# Nanobody design against a Bacteroidota transcriptional regulator

Target, a transcriptional regulator from Bacteroidota (possibly one domain of it): MKAVFIIFNQAITNKVEKALELAQIKGFSKWNEMVGAGSNEGEPHLGTHVWPSLNSGIFTVLEDEKVKTLLNLIEQINNIAEAQGIHAFVWNIETMV

Starting nanobody, numbered sequentially rather than by an antibody scheme: EVQLVESGGGLVQPGGSLRLSCAASGSTSGINLRAWYRQAPGKGRELVAGIINDDFLLYADSVKGRFTISRDNAKNTLYLQMNSLRPEDTAVYYCAFKDLRVPPRSGYDYWGQGTLVTVSS

Folding the sequences together gives this model.
Amino acid sequence: MKAVFIIFNQAITNKVEKALELAQIKGFSKWNEMVGAGSNEGEPHLGTHVWPSLNSGIFTVLEDEKVKTLLNLIEQINNIAEAQGIHAFVWNIETMV
Amino acid sequence: EVQLVESGGGLVQPGGSLRLSCAASGSTSGINLRAWYRQAPGKGRELVAGIINDDFLLYADSVKGRFTISRDNAKNTLYLQMNSLRPEDTAVYYCAFKDLRVPPRSGYDYWGQGTLVTVSS
Repeated sequence: MKAVFIIFNQAITNKVEKALELAQIKGFSKWNEMVGAGSNEGEPHLGTHVWPSLNSGIFTVLEDEKVKTLLNLIEQINNIAEAQGIHAFVWNIETMV
Repeated sequence: EVQLVESGGGLVQPGGSLRLSCAASGSTSGINLRAWYRQAPGKGRELVAGIINDDFLLYADSVKGRFTISRDNAKNTLYLQMNSLRPEDTAVYYCAFKDLRVPPRSGYDYWGQGTLVTVSS
């Protein structure tokens, strides 16, 4: 199982959500109106920066096959819609409840 | 209520072509996501291609450059042109429709019953 976090311009939310549906992803959490940059300053291994414009974030937990499908769709959206700035981050999950 | 009926499947040799159709009956007002999925024996249903609204086309990696999704609004029909077919494209192909703007329920609203495509020499 992997965790996926996607940060994108709030204006393209409907394209990102449709990509989730195409990949048959049912469960996710979404944050809107993300402003400012913000890795926690004391964390050296992964600095996730909030981009300065209004962004949204999506978090979901997926099997590897769905991760590959989702990342492929996001790449196509980036290329076709000129939606520069869709970023996806993927982690392994060691334990879940 | 919308009903989806796929057609155009069949037996074809490797390298051949087929065109699948998905005819929708009933009102499709509000549908803004249309897709083709396939299910090979012993595997889960996987995405083949999708259309967001009328102009944003997305493809699975395995079919890019070989398959083309399109639609005809006047005929309320979704198409999948499949070229350069390979044995691994053998599957039951399904169309699915969804309204993502104001959905009454989650998931795809409508699925077809499927059409079999067999690619074999």

All structures and outcomes here came from computation, so they are predictions rather than measurements.

Step 1. With L33->Y + Y108->S, binding was expected to decrease relative to the starting design, the first template. In CDR1, L33 had rested against the target's E21 and L22, which Y108 in CDR3 had grazed. The variant docked differently, with Y33 on target I80 and S108 making no lasting contact. The larger ring may have fitted poorly at 33, but either replacement could have moved the binder.

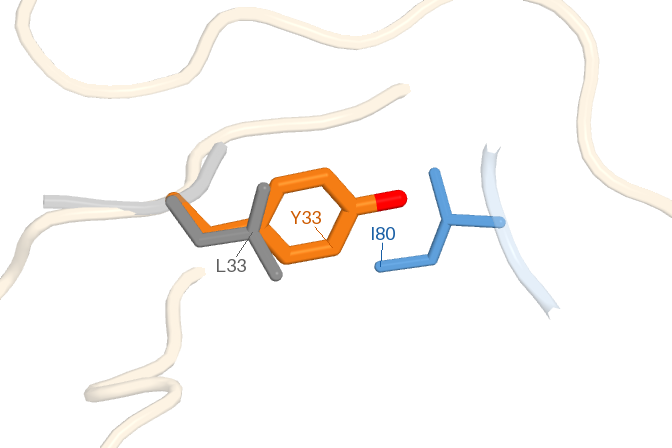
L33->Y near target I80, with the old binder laid onto the new pose; the old side chain is gray, the new one orange and target residues blue. These views use one predicted model apiece and draw its polar contacts as dashes; the text follows the consensus of the predictions, so the two can differ.

Step 2. Y108->K + D109->Q was predicted to bind far more weakly than the template. The pair made CDR3 more positive, and no reliable docking emerged. Y108 had only brushed target E21 and L22, and D109 had no regular partner, so lost contacts hardly explained the result.

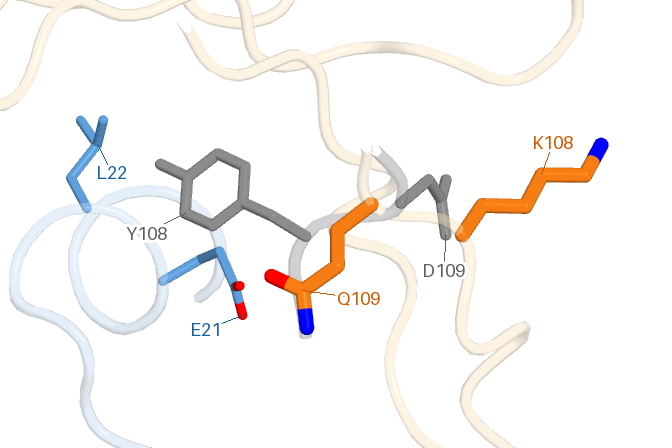
Y108->K + D109->Q laid onto the earlier pose, with target E21 and L22.

Step 3. The R105->G + Y108->L variant was modelled as the stronger binder and became the template. R105 had made no stable contact, whereas G105 hydrogen-bonded through its backbone to target E21, as did the binder's G107. L108 only grazed E21. The binder's N53 switched its hydrogen bond from target K18 to N14, and packing on target I77 and A81 was lost. Glycine's flexibility may have let CDR3 approach E21, although neither replacement was tested alone.

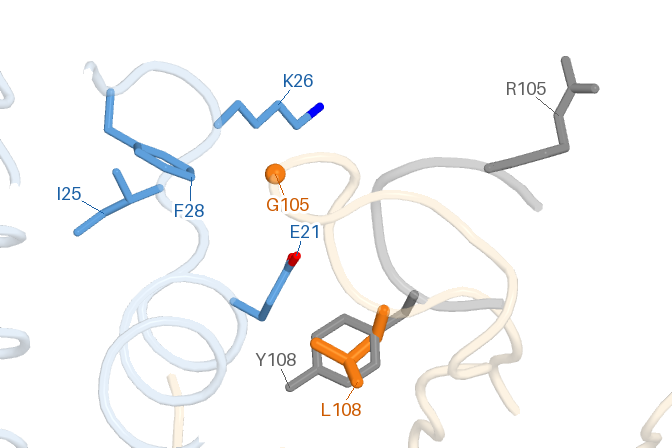
R105->G + Y108->L with target E21, I25, K26 and F28, the old binder laid onto the new pose.

Step 4. For K98->E + L100->I, the predicted affinity declined sharply. In the template's CDR3, K98 had lightly touched target E21 and L100 had no consistent partner. E98 formed a salt bridge with target K18, and I100 skimmed K18, L22, Q76 and I77, but in a different pose. Reversing a charge beside the acidic E21 may have disfavored the original arrangement.

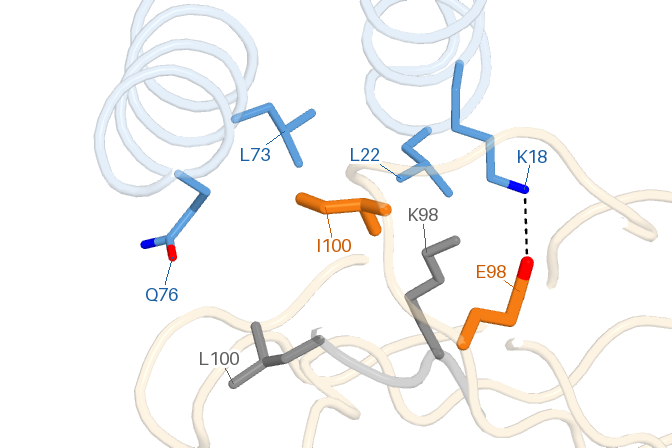
K98->E + L100->I with target K18, L22, L73 and Q76, the old binder laid onto the new pose.

Step 5. F56->H + G105->H was expected to weaken binding greatly, and the model found no dependable pose. F56 in CDR2 had lain against target K15 and I80, and G105 had hydrogen-bonded to target E21. Histidine is more polar than phenylalanine and restricts the backbone more than glycine, so either site could have suffered.

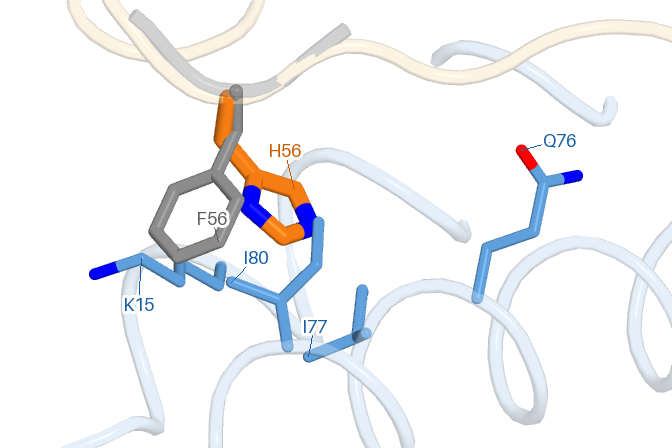
F56->H laid onto the earlier pose, with target K15, Q76, I77 and I80.

Step 6. With F56->N + Y59->R, predicted affinity was much lower than the template's. The binder shifted to another pose, where N56 met target K18 instead of K15 and I80. R59 merely brushed I80, whereas the backbone of Y59 in CDR2 had hydrogen-bonded to target N72 and Q76. A small polar amide was probably a poor substitute for a ring on that nonpolar surface.

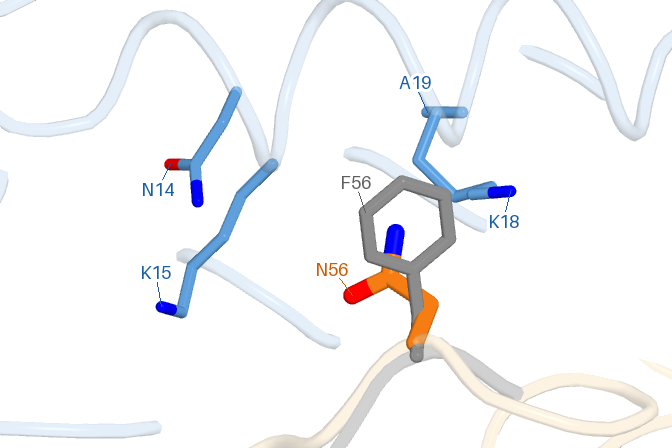
F56->N with target N14, K15, K18 and A19, the old binder laid onto the new pose.

Step 7. Once F56->I + Y59->K was introduced, binding was expected to fall steeply, and no credible complex was obtained. Isoleucine kept position 56 hydrophobic but lacked the flat ring that had covered target K15 and I80. Lysine could in principle make the same backbone bonds as Y59, so any harm there might have come through loop shape or charge.

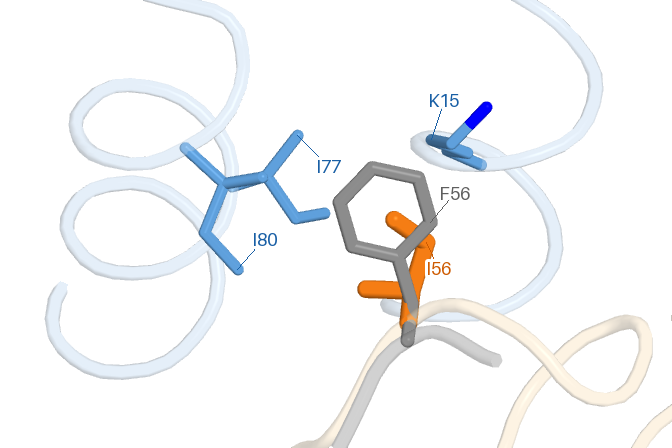
F56->I laid onto the earlier pose, with target K15, I77 and I80.

Step 8. L58->F + G105->T was computed to bind far more weakly, with no settled pose. L58 in CDR2 had fitted against L73 and Q76 on a target helix, where a ring may have been too bulky. The branched threonine could also have disturbed the backbone bond from position 105 to target E21.

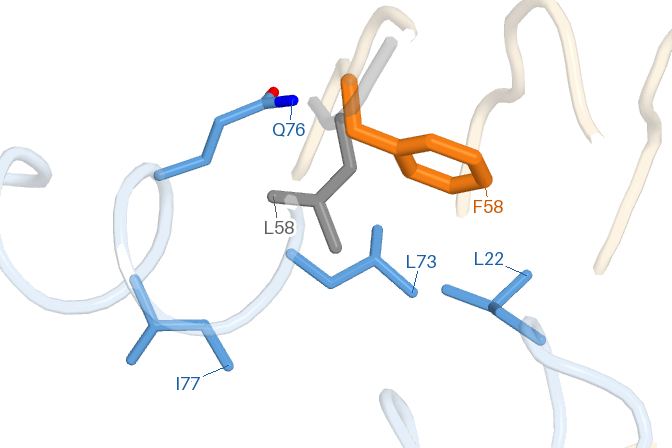
L58->F with target L22, L73, Q76 and I77.

Step 9. The N32->D + Y59->K variant was predicted to be much the weaker binder, again without a reliable pose. N32 in CDR1 had just reached target K18, a plausible partner for aspartate, while Y59 had bonded to target N72 and Q76. A positive residue at 59 had now accompanied three large losses, though always with a second replacement.

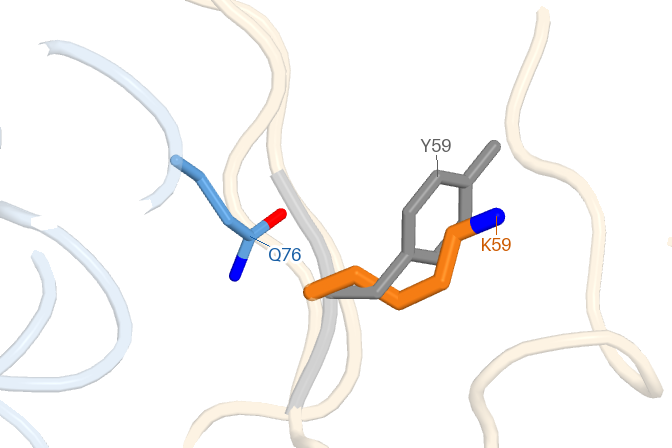
Y59->K laid onto the earlier pose, with target Q76.

Step 10. For L33->E + G50->L, the modelled affinity dropped substantially. L33 had covered target K18, E21 and L22, and G50 in CDR2 had grazed L22. Both new side chains lay against K18, and E33 formed a salt bridge with it. However, the pose slid, and the framework's Y37 and R45 lost their hold on target L22 and Q24. New framework contacts to E21 and Q24 did not compensate, suggesting that the original seating mattered more than an added charge pair.

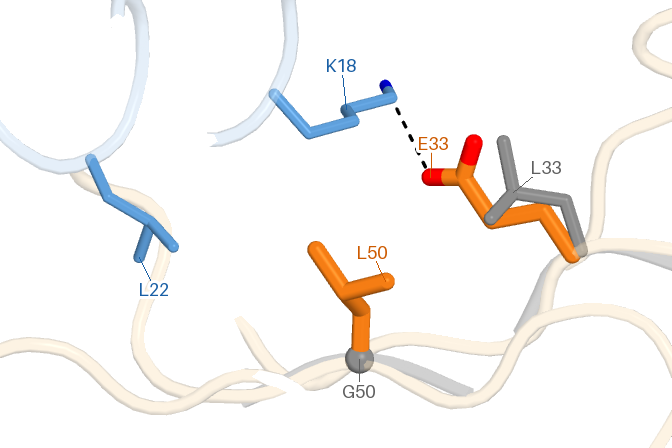
L33->E + G50->L with target K18 and L22, the old binder laid onto the new pose.

Step 11. N32->D + G107->R was expected to improve binding, and both were carried into the template. D32 turned a glancing contact with target K18 into a salt bridge. R107 only brushed target Q24, and the backbone bonds from 105 and 107 to target E21 gave way to packing by the binder's P104 and L108. The salt bridge was a plausible, though not isolated, source of the gain. The result also pointed to Y59->K as the likelier problem in step 9.

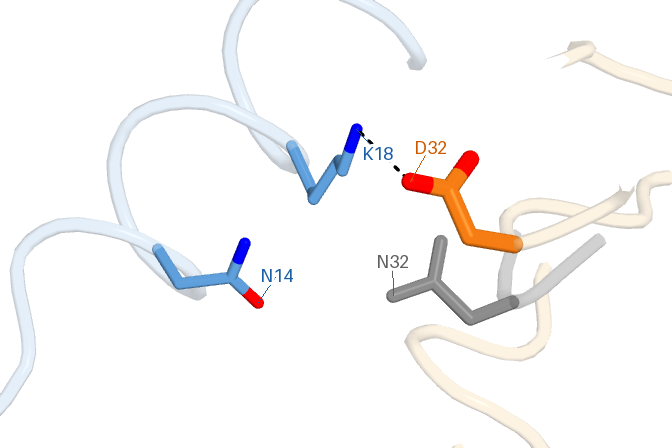
N32->D with target N14 and K18.

Step 12. With N53->D + S106->G, predicted affinity rose, and the variant became the template. In CDR2, D53 kept asparagine's hydrogen bond to target N14 and added salt bridges to K15 and K18. Nearby, the binder's D55 paired with K15, I52 packed against it, and L58 regained target I77. G106, like S106, made only light contacts around target Q24 and K26. Aspartate probably suited 53 because it added charge beside two lysines with little change in shape.

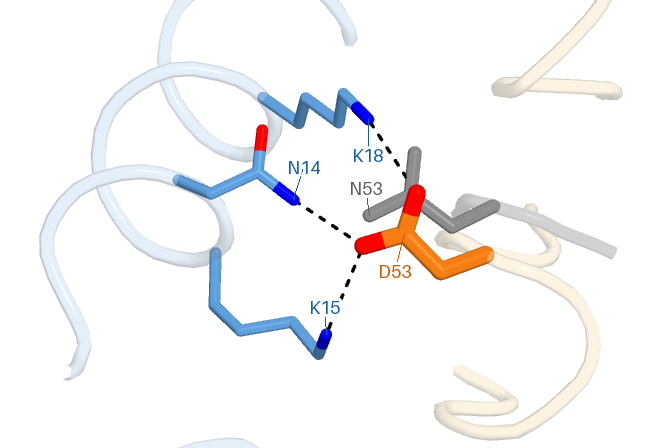
N53->D with target N14, K15 and K18.

Step 13. After the double reversion D32->N + D53->N, binding was expected to decrease greatly. The aspartates had bridged to target K18 and, in the case of D53, K15. N32 now lay on target L22, and N53 only grazed E21 and L22. The bridge from the binder's D55 to K15 also vanished. Since CDR3 kept its sequence, this was good evidence that the two charges, taken together, supported the modelled interface.

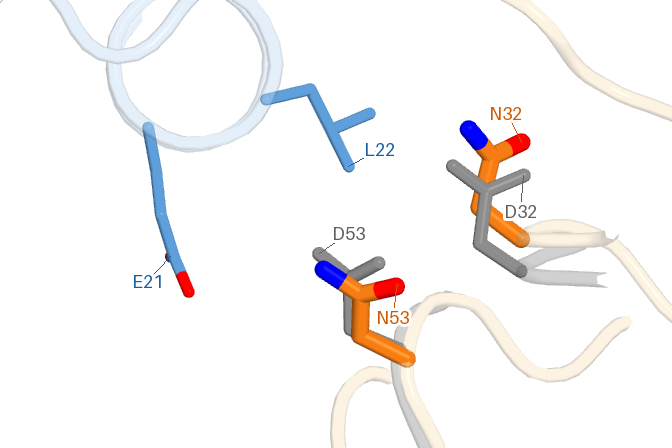
D32->N + D53->N with target E21 and L22, the old binder laid onto the new pose.

Step 14. L33->F + L58->I was predicted to bind more weakly than the template. F33 added target E21 to leucine's contacts with K18 and L22, while I58 kept L73 and Q76 but lost I77. The binder's K98 gained a salt bridge to E21, but D55 lost its bridge to K15 and I52 left L22. Side-chain shape seemed to matter even when hydrophobic character was preserved.

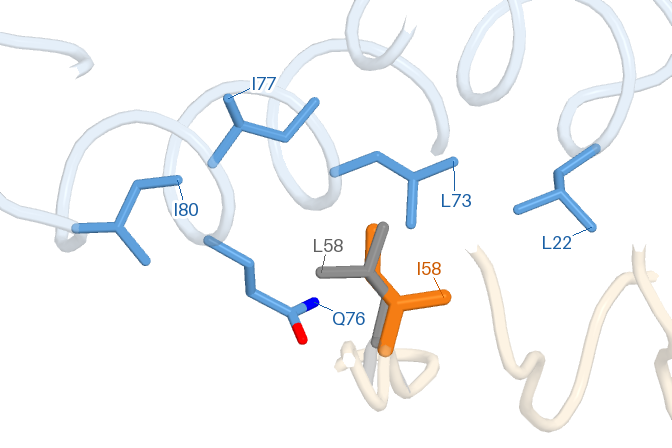
L58->I with target L22, L73, Q76, I77 and I80.

Step 15. The D55->F + Y59->F variant was the weaker binder in the prediction. F59 retained the backbone bonds to target N72 and Q76, so these did not need tyrosine's hydroxyl. F55 found no lasting partner in place of aspartate's bridge to target K15. The bridge from the binder's D32 to K18 and the bond from D53 to N14 were also lost, apparently outweighing new contacts at target E21.

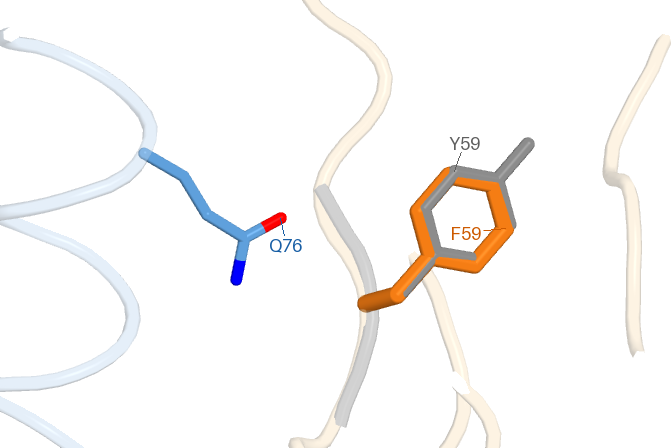
Y59->F with target Q76.

Step 16. For L58->D + G106->L, the computed affinity declined steeply, and no convincing pose remained. L58 had nestled against target L73, Q76 and I77, a largely nonpolar patch where burying a carboxylate would be costly. Leucine at 106 may also have crowded a loop that passed close to target E21, Q24, I25 and K26.

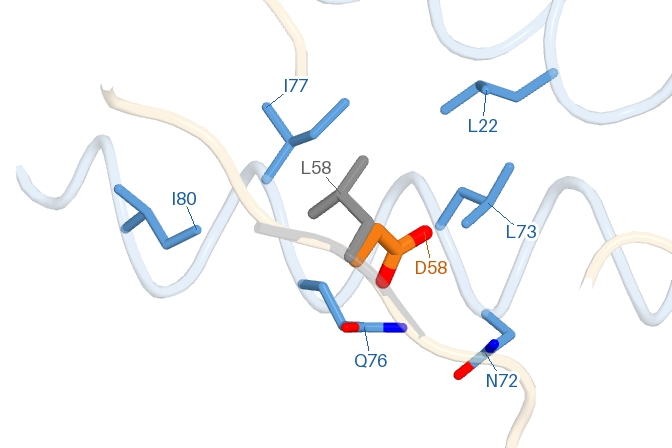
L58->D laid onto the earlier pose, with target L22, N72, L73, Q76, I77 and I80.

Step 17. I52->M + K98->P was expected to weaken binding. M52 kept isoleucine's packing on target K15 and K18 but lost L22, and P98 lay against target E21 as lysine had. The binder's D53 and D55 lost their bridges to K15, which D54 took up instead, and D53 released N14. The branched isoleucine may have held this acidic loop in a better position, though proline could also have contributed.

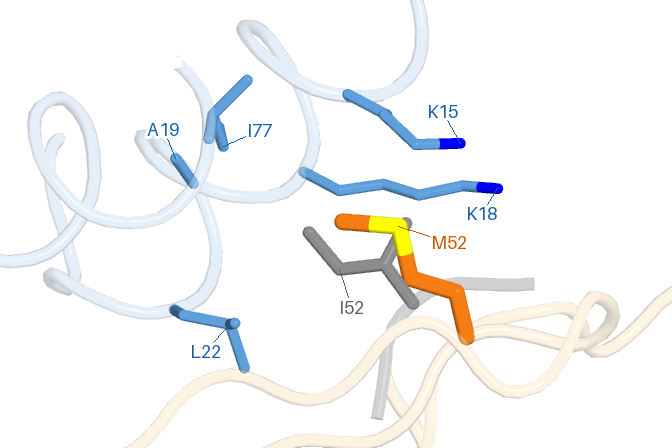
I52->M with target K15, K18, A19, L22 and I77.

Step 18. With D55->W + G105->H, predicted affinity was lowered. W55 packed on target K15 instead of forming a salt bridge, and H105 lost glycine's light contacts with E21 and K26. As in step 15, the binder gained contacts at E21 while D32 lost its bridge to K18 and D53 its bond to N14. Both aromatic replacements at 55 thus accompanied a loosening of the same polar network.

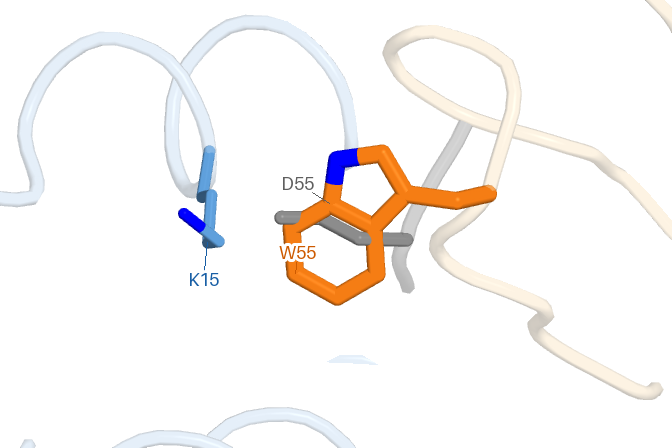
D55->W with target K15.

The best design overall came from step 12 and carried N32->D + N53->D + R105->G + S106->G + G107->R + Y108->L. Its interface was modelled with confidence, and it was predicted to bind far better than the starting nanobody.

Final design: EVQLVESGGGLVQPGGSLRLSCAASGSTSGIDLRAWYRQAPGKGRELVAGIIDDDFLLYADSVKGRFTISRDNAKNTLYLQMNSLRPEDTAVYYCAFKDLRVPPGGRLDYWGQGTLVTVSS

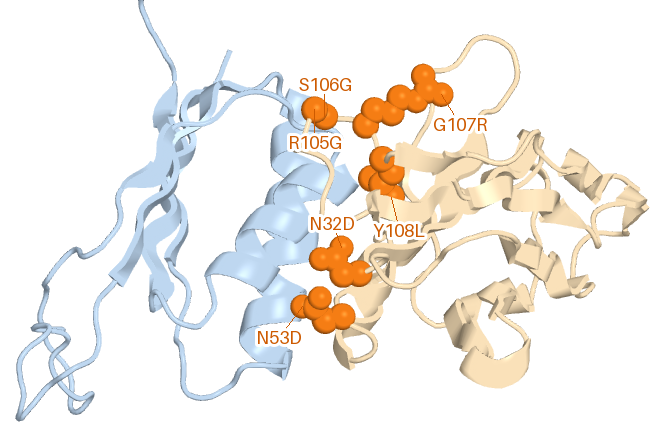
The final complex, with the target pale blue, the binder pale orange and side chains that differ from the start as orange spheres.

Against this target, the predictions favored acidic residues facing the helix that bears K15 and K18. The binder's D32 paired with K18, D55 with K15, and D53 with both while also bonding to N14. Beside them, the preferred nonpolar set was L33, L47 and I52 around target L22, F56 on target K15, I77, I80 and A81, and L58 on target L73, Q76 and I77.

The favored pose also kept the binder's Y37 and R45 at target L22 and Q24, and its Y59 backbone and K64 at target N72 and Q76. In CDR3, K98, P104 and L108 packed on target E21, and the better designs had glycine at 105, with the best adding another at 106.

The predictions argued against neutralizing the aspartates, changing the shape or polarity of 33, 52, 56 or 58, placing a positive charge at 59 or a negative one at 98, and adding bulk at 50, 105 or 106. Because every replacement came with a partner, these single-position preferences remained inferences. Across the steps, a new salt bridge accompanied a predicted gain only when the binder kept its pose and most of its existing contacts.